# Substitutions in an antibody Fv against an archaeal Roadblock/LAMTOR2 protein

Target, a Roadblock/LAMTOR2 domain-containing protein from a Euryarchaeota archaeon: MADVPPVLSVRPQSLTRVSEILSGLRRLPGVDGAALARMDGVMVAQILNRTVDHRRVASVSAGLVQTSNMAAQEIGRREASHTIVATAEGDIVVRQVGEDFALAVILRPEANLGLVLLHIGRASEELRVVLGSAAP

Starting Fv: VH: DVKLVESGGGLVKPGGSLKLSCAASGFTFSSYWMSWVRQTPEKRLEWVAIISSDGDEQYYSDSVKGRFTISRDNAKNTLYLQMSSLKSEDTAMYYCTRIGSFSTGKFGMDYWGQGTSVTVSS VL: DIQMTQSPASLSASVGETVTITCRASGNIDGFLAWYQQKQGKSPQLLVYNANNLADGVPSRFSGSGSGTQYSLKINSLQPEDFGSYYCQHYGGTSSTFGGGTKLEIK

The predicted pose of the binder on its target:
Amino acid sequence: MADVPPVLSVRPQSLTRVSEILSGLRRLPGVDGAALARMDGVMVAQILNRTVDHRRVASVSAGLVQTSNMAAQEIGRREASHTIVATAEGDIVVRQVGEDFALAVILRPEANLGLVLLHIGRASEELRVVLGSAAP
Amino acid sequence: DVKLVESGGGLVKPGGSLKLSCAASGFTFSSYWMSWVRQTPEKRLEWVAIISSDGDEQYYSDSVKGRFTISRDNAKNTLYLQMSSLKSEDTAMYYCTRIGSFSTGKFGMDYWGQGTSVTVSS
Amino acid sequence: DIQMTQSPASLSASVGETVTITCRASGNIDGFLAWYQQKQGKSPQLLVYNANNLADGVPSRFSGSGSGTQYSLKINSLQPEDFGSYYCQHYGGTSSTFGGGTKLEIK
């Protein structure tokens, strides 16, 4: 039986804060939804349209982070800052949060990608702090 | 309640230096991006500098770049602005501001201090 | 850099009137805009974020609107406490630009 790497548990208090941050992302102009997944493909929290298969979003997001980091390493770089999947219905932005998580942000067609990307960077920093916090 | 209290303003001659401080309380300081905004005697608001929550990123308006340094000490819940090579056009009320977090969802500068006055005059 | 043109620079109105203040951005800011109120002798306070969301405690007589490069703050049925200065602000994540301000005075 192959060993499965340890997966970082997310404490219940941290899940509440994560959900609040995802809700804040949804309030940004041009953002349609957001999800946070573990790098093993398991969903942590989400604010997604009900027509979206949440489990597949989590696994695909983790895979995109992995593949993007591999591509960066193939050309001598450490990691990708983010990945953009361009679609006619709007872009999807995926980025790593810390070592163990992937953030996906779903954009509407009218979104200002440049402005949204800057704010996604701020949200990723907030998520990293919450996911790395230890209770006393 | 959220509270931001600036200090360190005063009268200084052109070319001089000052260090402003902002004491923060009532929130988790290390979770918020912070900013300095100044209000000129003509009542215009001008953004001065922004700093990330962990302090690793700093951004400056063109008018102060190279002369001012924004910093923070998260252990002391304090934001700083080191000003040097001061000019008469730096005369203003300087406000410490909190930039709304994604946890609150209230974007923009959701809390402002009372300000500290800086006058640059020969 | 985005520049914000705010108008009018000053405005006189009576209690009970409805007023509108506008901001025009030099480039598309797509709702990344806030409005602030500054009463005489006080620091600014957030009124509106993301163009049309009221901050906590802001009366419903205030409303923000706009998209792209054109934005407005409307104050219905002015009250005595509404007189003061108003500023719009574009926030671009790592930088910020304020409008020139509008002084709203009692007629």
């Amino acid at each position: 039986m192959a060993d499965v790497p340890p997966v970082l548990s997310v404490r219940p208090q941290s899940l509440t804060r994560v959900s609040e941050i995802l809700s804040g992302l949804r309030r940004l102009p041009g953002v349609d939804g957001a999800a946070l997944a573990r790098m093993d493909g398991v969903m942590v929290a989400q604010i997604l349209n009900r027509t979206v298969d949440h489990r597949r979003v989590a696994s695909v997001s983790a895979g995109l982070v992995q593949t993007s980091n591999m591509a960066a390493q193939e050309i001598g770089r450490r990691e990708a800052s983010h990945t953009i999947v361009a679609t006619a219905e709007g872009d999807i932005v995926v980025r790593q949060v810390g070592e163990d998580f992937a953030l996906a942000v779903i954009l509407r067609p009218e979104a200002n990608l440049g402005l949204v990307l800057l704010h996604i960077g701020r949200a990723s920093e907030e998520l990293r702090v919450v996911l790395g916090s230890a209770a006393p | 309640d959220v509270k931001l209290v600036e200090s360190g303003g005063g009268l200084v001659k052109p070319g001089g230096s000052l260090k402003l401080s902002c004491a923060a309380s009532g929130f988790t300081f290390s979770s918020y991006w912070m900013s300095w905004v100044r209000q000129t005697p003509e009542k215009r608001l001008e953004w001065v500098a922004i700093i990330s929550s962990d302090g690793d990123e700093q951004y400056y308006s063109d008018s102060v770049k190279g002369r001012f340094t924004i910093s923070r000490d998260n252990a002391k819940n304090t934001l700083y602005l080191q000003m040097s090579s001061l000019k008469s056009e730096d005369t203003a009320m300087y406000y410490c501001t909190r930039i709304g977090s994604f946890s609150t969802g209230k974007f923009g500068m959701d809390y402002w201090g009372q300000g500290t006055s800086v006058t640059v005059s020969s | 850099d985005i520049q914000m043109t705010q108008s009018p620079a000053s405005l006189s109105a009576s209690v009970g009137e409805t007023v509108t203040i506008t901001c025009r951005a030099s480039g598309n800011i797509d709702g990344f805009l806030a409005w602030y109120q500054q009463k005489q002798g006080k620091s600014p306070q957030l009124l509106v974020y993301n163009a049309n969301n009221l901050a906590d405690g802001v009366p419903s007589r205030f409303s923000g609107s706009g998209s792209g490069t054109q934005y407005s703050l409307k104050i219905n049925s002015l009250q005595p406490e509404d007189f003061g200065s108003y500023y719009c602000q574009h926030y671009g994540g790592t930088s910020s630009t304020f409008g020139g301000g509008t002084k709203l005075e009692i007629k």

The site spans two target helices, one contributing residues from R17 to R27 and the other from L115 to V129, plus loop residues L28, P29 and N112. Nonpolar side chains such as I21, L25 and L115 lie among charged ones, including R122, E125 and E126.

Antibody residues carry HC (heavy chain) or LC (light chain) and are numbered sequentially along each chain. Target residues have no prefix. Every structure and binding outcome here comes from prediction, and none is measured.

## Round 1: HC S31Y + HC S53I + LC F32Y

Predicted binding is stronger than for the starting Fv, and all three substitutions are kept. In CDR-H1, HC S31 only grazes E126 and V129, whereas tyrosine rests against R17 and V129. In CDR-H2, HC S53 hydrogen-bonds to E125; isoleucine bonds to it through the backbone and adds packing against E125 and E126.

In CDR-L1, LC Y32 retains the phenylalanine's contacts with P29, L115 and H119, trades V116 for L28, and hydrogen-bonds to the P29 backbone. Fuller surface coverage plausibly helps, though no single substitution can be credited.

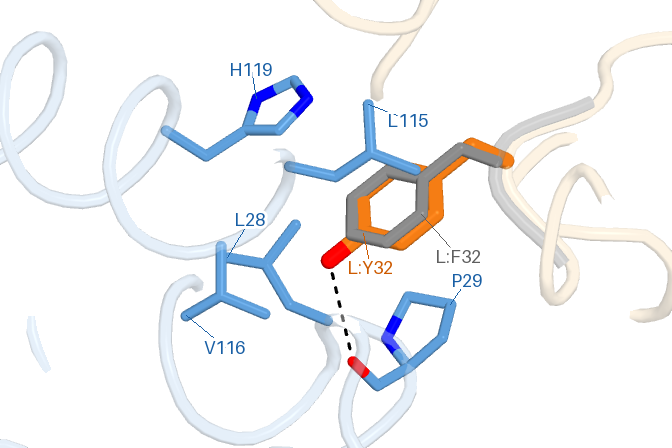
LC F32Y beside L28, P29, L115, V116 and H119, with the old side chain gray, the new one orange and target residues blue. Only one of the repeated predictions is pictured each time, with dashes for its possible hydrogen bonds; the text counts only contacts that most of the models share.

## Round 2: HC D54T + LC N28H

This pair is predicted to stabilize the complex and is carried forward. HC D54 forms a salt bridge with R128 but also sits near the like charge of E125. Threonine gives up both, only brushing E125 and V129. LC N28 has no steady contact, while histidine there makes a backbone hydrogen bond to N112. Relief of repulsion, the new bond, or both may account for the gain.

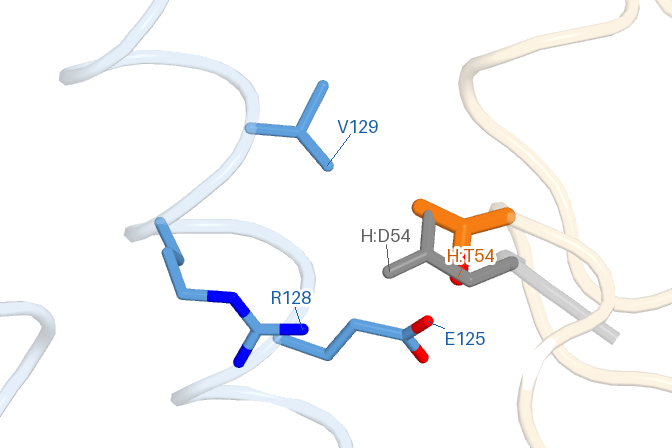
HC D54T with E125, R128 and V129.

## Round 3: HC F102I + LC Y32V + LC G93Y

Predicted binding is much weaker, so the round 2 design stands. HC F102, in CDR-H3, bridges both helices, contacting I21, G24, L25, L28, H119, R122, A123 and E126. Isoleucine loses R122 and E126, including a backbone hydrogen bond to the latter. LC V32 touches L115 and L118 but lets go of L28, P29 and H119.

In CDR-L3, LC Y93 reaches L118, G121 and R122, where glycine made little contact. The pose shifts, and hydrogen bonds from HC G100 to R122, LC H28 to N112 and LC N50 to R27 disappear. Removing two rings while adding one elsewhere probably disturbs the overall fit.

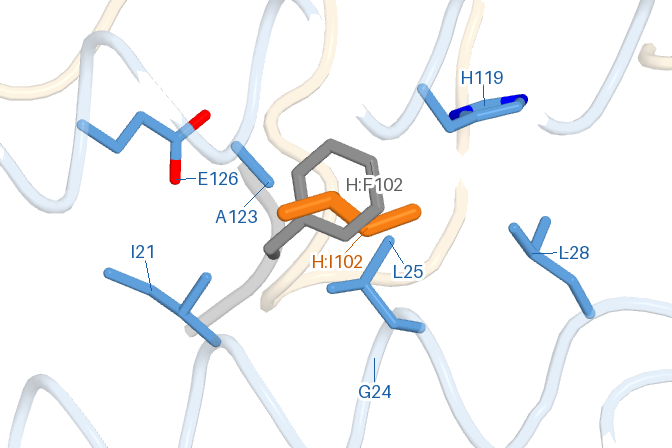
HC F102I among I21, G24, L25, L28, H119, A123 and E126.

## Round 4: HC S103L + HC F107N

These CDR-H3 substitutions are predicted to be strongly deleterious and are dropped. HC S103 skims E20, I21 and E126, and leucine packs against R17 and I21. However, HC N107 loses the phenylalanine's packing against L28, and the LC H28 bond to N112 goes. Replacing a ring with a small polar group beside a leucine is a plausible cost, but the two effects are not separated.

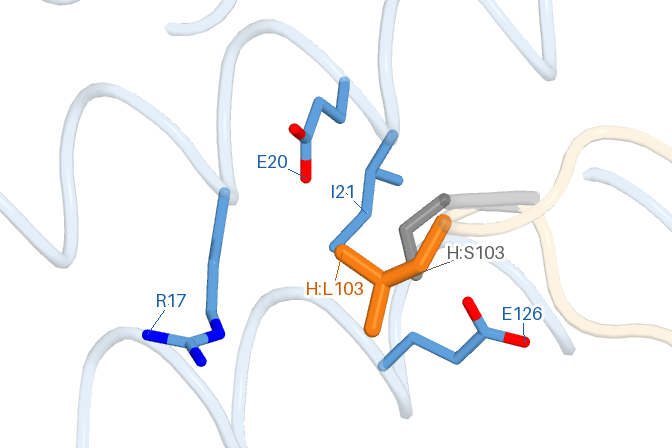
HC S103L near R17, E20, I21 and E126.

## Round 5: HC S101V + LC D30E + LC Y32E

The combination is predicted to destabilize the complex greatly and is not kept. In the best design so far, HC S101 lightly touches R122 and E126, LC D30 hydrogen-bonds to N112, and LC Y32 covers L28, P29, L115 and H119. The variant cannot be placed reliably, so its contacts are unknown. A carboxylate would seem a poor replacement for a ring on that largely nonpolar patch.

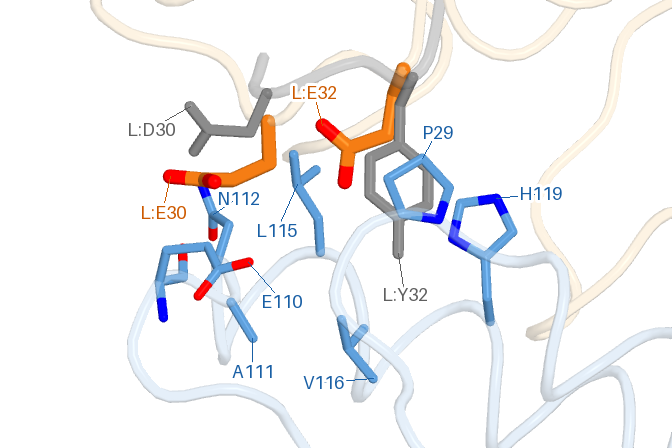
LC Y32E and LC D30E laid onto the earlier design's pose, near P29, N112, L115, V116 and H119.

## Round 6: HC F102W + LC Y32I

Predicted binding is far weaker, and the round 2 design remains. No dependable pose emerges from which to read new contacts. Tryptophan may be too large for the space HC F102 fills between the helices, and isoleucine lacks both the ring and the hydroxyl that LC Y32 presents to P29.

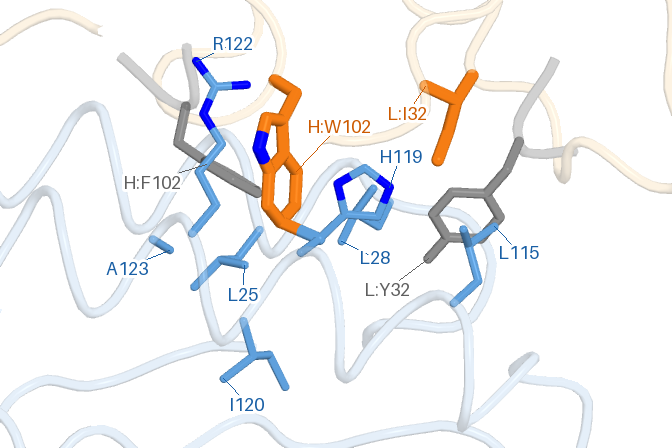
HC F102W and LC Y32I with L25, L28, L115, H119, I120, R122 and A123.

## Round 7: LC Y49Q + LC G93V

The pair is predicted to be beneficial, and both join the best design so far. LC V93 packs against L118 and H119, which glycine hardly reaches. Framework position LC 49 has no steady target contact with either side chain. Elsewhere, HC S101 gains a hydrogen bond to E126 and HC F107 gains contact with R27. Valine filling a small gap is the simplest reading, though an indirect effect of LC Q49 is possible.

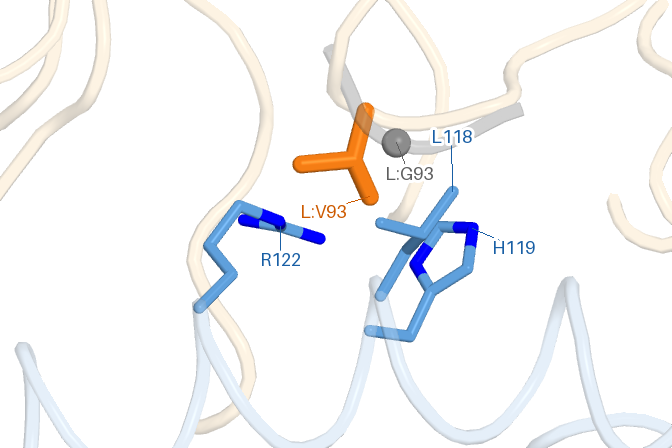
LC G93V beside L118, H119 and R122.

## Round 8: HC S103D + LC D30Y

Predicted binding is much weaker than for the round 7 design, which is retained. Unlike the loosely engaged serine, HC D103 packs against E20 and I21 and forms a salt bridge with R17, but its charge lies close to E20 and E126. LC Y30 still touches N112 without the aspartate's hydrogen bond.

Bonds from HC T54 to E125 and HC S101 to E126 are also lost, as is LC H90 packing against L115. Repulsion and lost bonds may together outweigh the salt bridge.

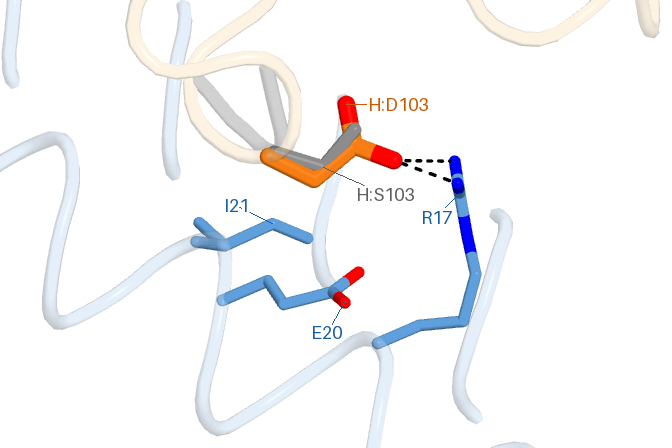
HC S103D with R17, E20 and I21.

## Round 9: HC W33Y + HC F102Y + LC Y32F

These aromatic exchanges are predicted to be strongly deleterious and are discarded. HC Y33 preserves the tryptophan's packing against R122 and E125 and its hydrogen bond to E125. HC Y102 adds hydrogen bonds to H119 but loses L25. LC F32 gives up the P29 bond and swaps L28 for V116.

Bonds from HC T54 to E125 and LC Y91 to H119 also vanish. A hydroxyl may fit poorly between the helices, although these modest contact changes do not fully explain so large a loss.

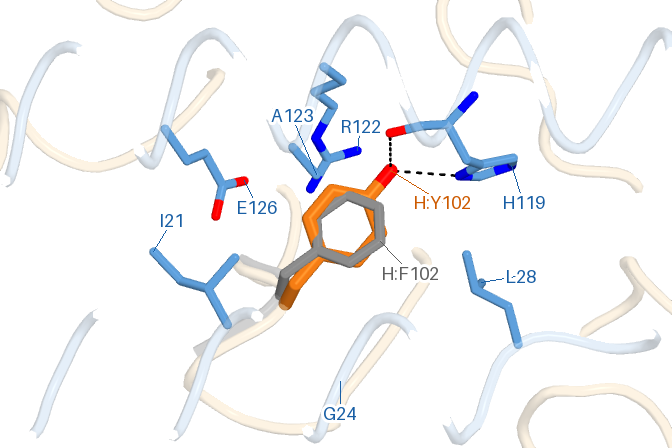
HC F102Y among I21, G24, L28, H119, R122, A123 and E126.

## Round 10: HC S103G + LC Y32G

The two glycines are predicted to destabilize the complex severely, and neither is kept. The pose is too uncertain to describe. HC S103 has little contact to lose, whereas LC Y32G removes the ring covering P29 and L115. Added flexibility in both loops could contribute too.

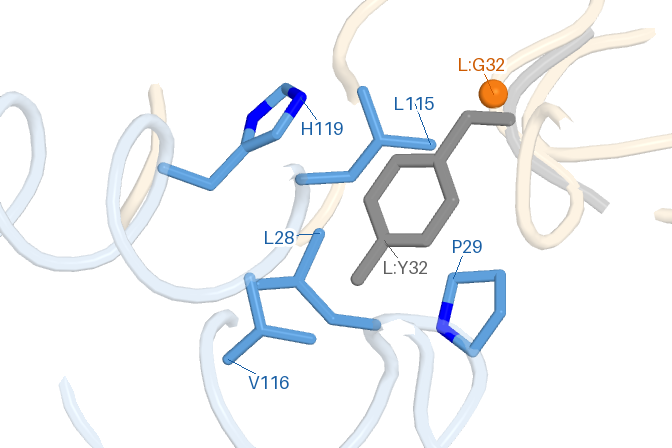
LC Y32G laid onto the earlier design's pose, with L28, P29, L115, V116 and H119.

## Round 11: HC S101L + LC D30G

Predicted binding is far weaker, leaving the round 7 design in place. HC L101 forfeits the serine's hydrogen bond to E126 and only grazes that residue and R122. LC G30 loses the aspartate's bond and packing with N112, and just skims P29. Losing two polar contacts with little in return is the likely cause.

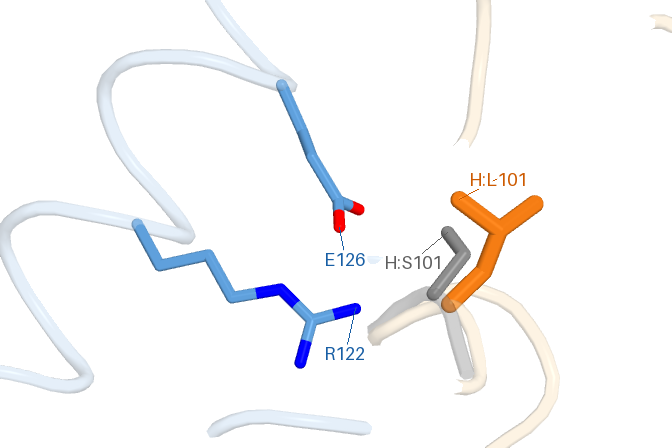
HC S101L beside R122 and E126.

## Round 12: LC Y32N + LC H90Y

This pair is predicted to be highly deleterious and is set aside. LC N32 hydrogen-bonds to H119 but provides none of the tyrosine's packing, and LC Y90 scarcely meets L115, against which histidine rests. The HC S101 bond to E126 is lost, along with the contacts HC F107 and LC N50 make with R27. One new bond apparently cannot make up for these losses.

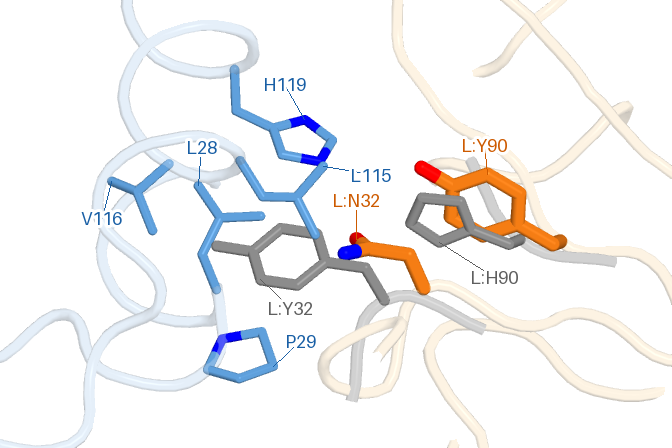
LC Y32N and LC H90Y with L28, P29, L115, V116 and H119.

## Round 13: HC S30D + LC N50W

The change is predicted to be about neutral and is not adopted. HC position 30 only brushes V129 as either residue. In CDR-L2, LC W50 keeps the asparagine's contact with P29 but loses its bond to the R27 backbone. HC F107 exchanges G24, R27 and L28 for H119. This part of the interface seems to tolerate some rearrangement.

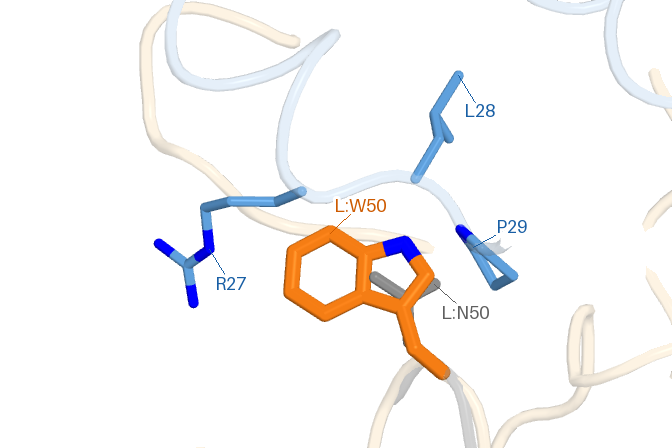
LC N50W near R27, L28 and P29.

## Round 14: HC Y31W + HC I53F + HC S101R

Predicted binding is much weaker, and all three are dropped. Beforehand, HC Y31 contacts R17 and V129, HC I53 lies against E125 and E126, and HC S101 bonds to E126. The variant has no reliable pose. Arginine might seem suited to the nearby glutamates, but three larger side chains could crowd this surface, and R122 could repel the new charge.

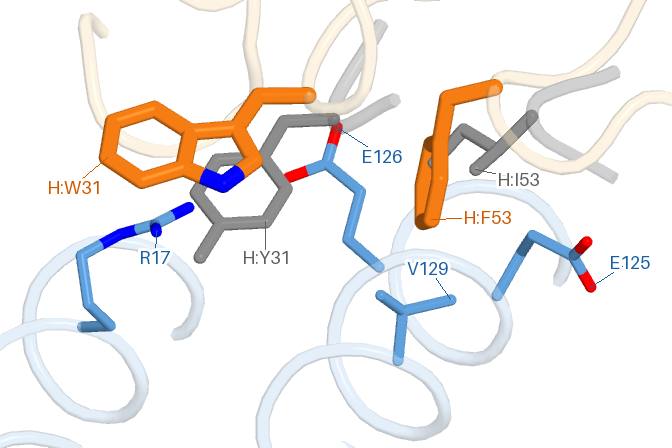
HC I53F and HC Y31W with R17, E125, E126 and V129.

## Round 15: HC F107Y + LC Y32F

Predicted binding is essentially unchanged, so the best design so far stays. HC Y107 keeps contact with G24 and L28, loses R27 and gains a hydrogen bond to the G24 backbone. LC F32 loses the P29 bond but still covers P29, L115 and H119. The effects may cancel, or both may be small. Either way, the LC Y32 hydroxyl looks dispensable here, which points tentatively to the heavy-chain substitutions for the loss in round 9.

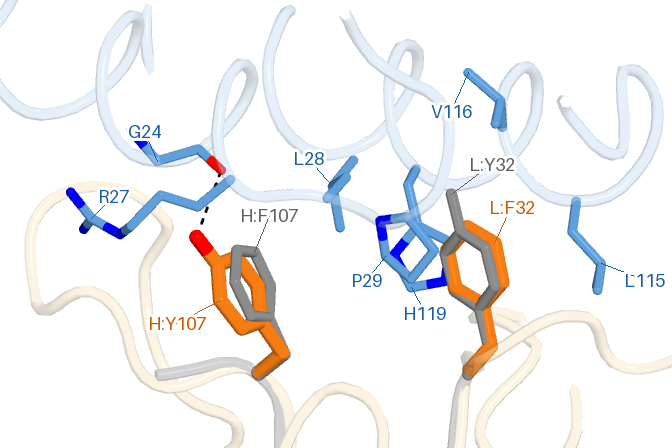
LC Y32F and HC F107Y with G24, R27, L28, P29, L115, V116 and H119.

## The final design

The overall best is the round 7 design, with predicted binding far stronger than at the start and a confidently modelled interface. It carries HC S31Y + HC S53I + HC D54T + LC N28H + LC F32Y + LC Y49Q + LC G93V.

Final Fv: VH: DVKLVESGGGLVKPGGSLKLSCAASGFTFSYYWMSWVRQTPEKRLEWVAIISITGDEQYYSDSVKGRFTISRDNAKNTLYLQMSSLKSEDTAMYYCTRIGSFSTGKFGMDYWGQGTSVTVSS VL: DIQMTQSPASLSASVGETVTITCRASGHIDGYLAWYQQKQGKSPQLLVQNANNLADGVPSRFSGSGSGTQYSLKINSLQPEDFGSYYCQHYGVTSSTFGGGTKLEIK

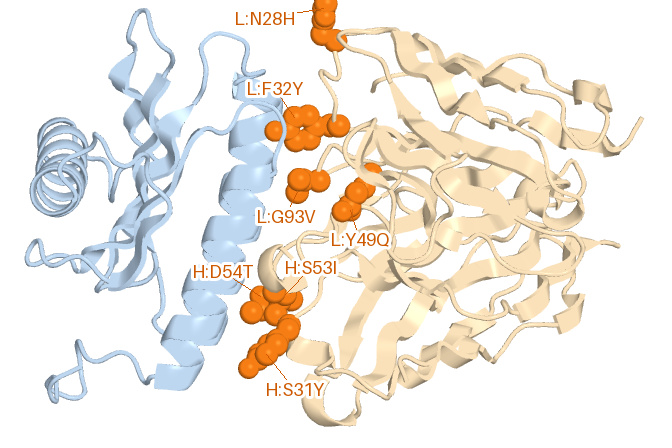
The final complex, with the target pale blue, the binder pale orange and side chains that differ from the start as orange spheres.

## What this target wants from a binder

Every round combines substitutions, so preferences at single positions are inferences. The predictions favor phenylalanine at HC 102, between the two helices, and tyrosine or phenylalanine at LC 32, over P29, L115 and H119. Around these they favor a ring at HC 107 beside L28, tyrosine at HC 31 against R17 and V129, isoleucine at HC 53 along E125 and E126, and valine at LC 93 against L118 and H119.

Near E125 and E126, the favored design uses uncharged hydrogen-bonding residues: HC W33, HC T54 and HC S101. It holds N112 through LC D30 and the backbone of LC H28.

The predictions disfavor combinations that replace HC F102, even with another aromatic, remove the ring at LC 32 or HC 107, enlarge HC S101, or replace LC D30. Acidic side chains near E20, E125 or E126 also look best avoided, even when they can reach an arginine.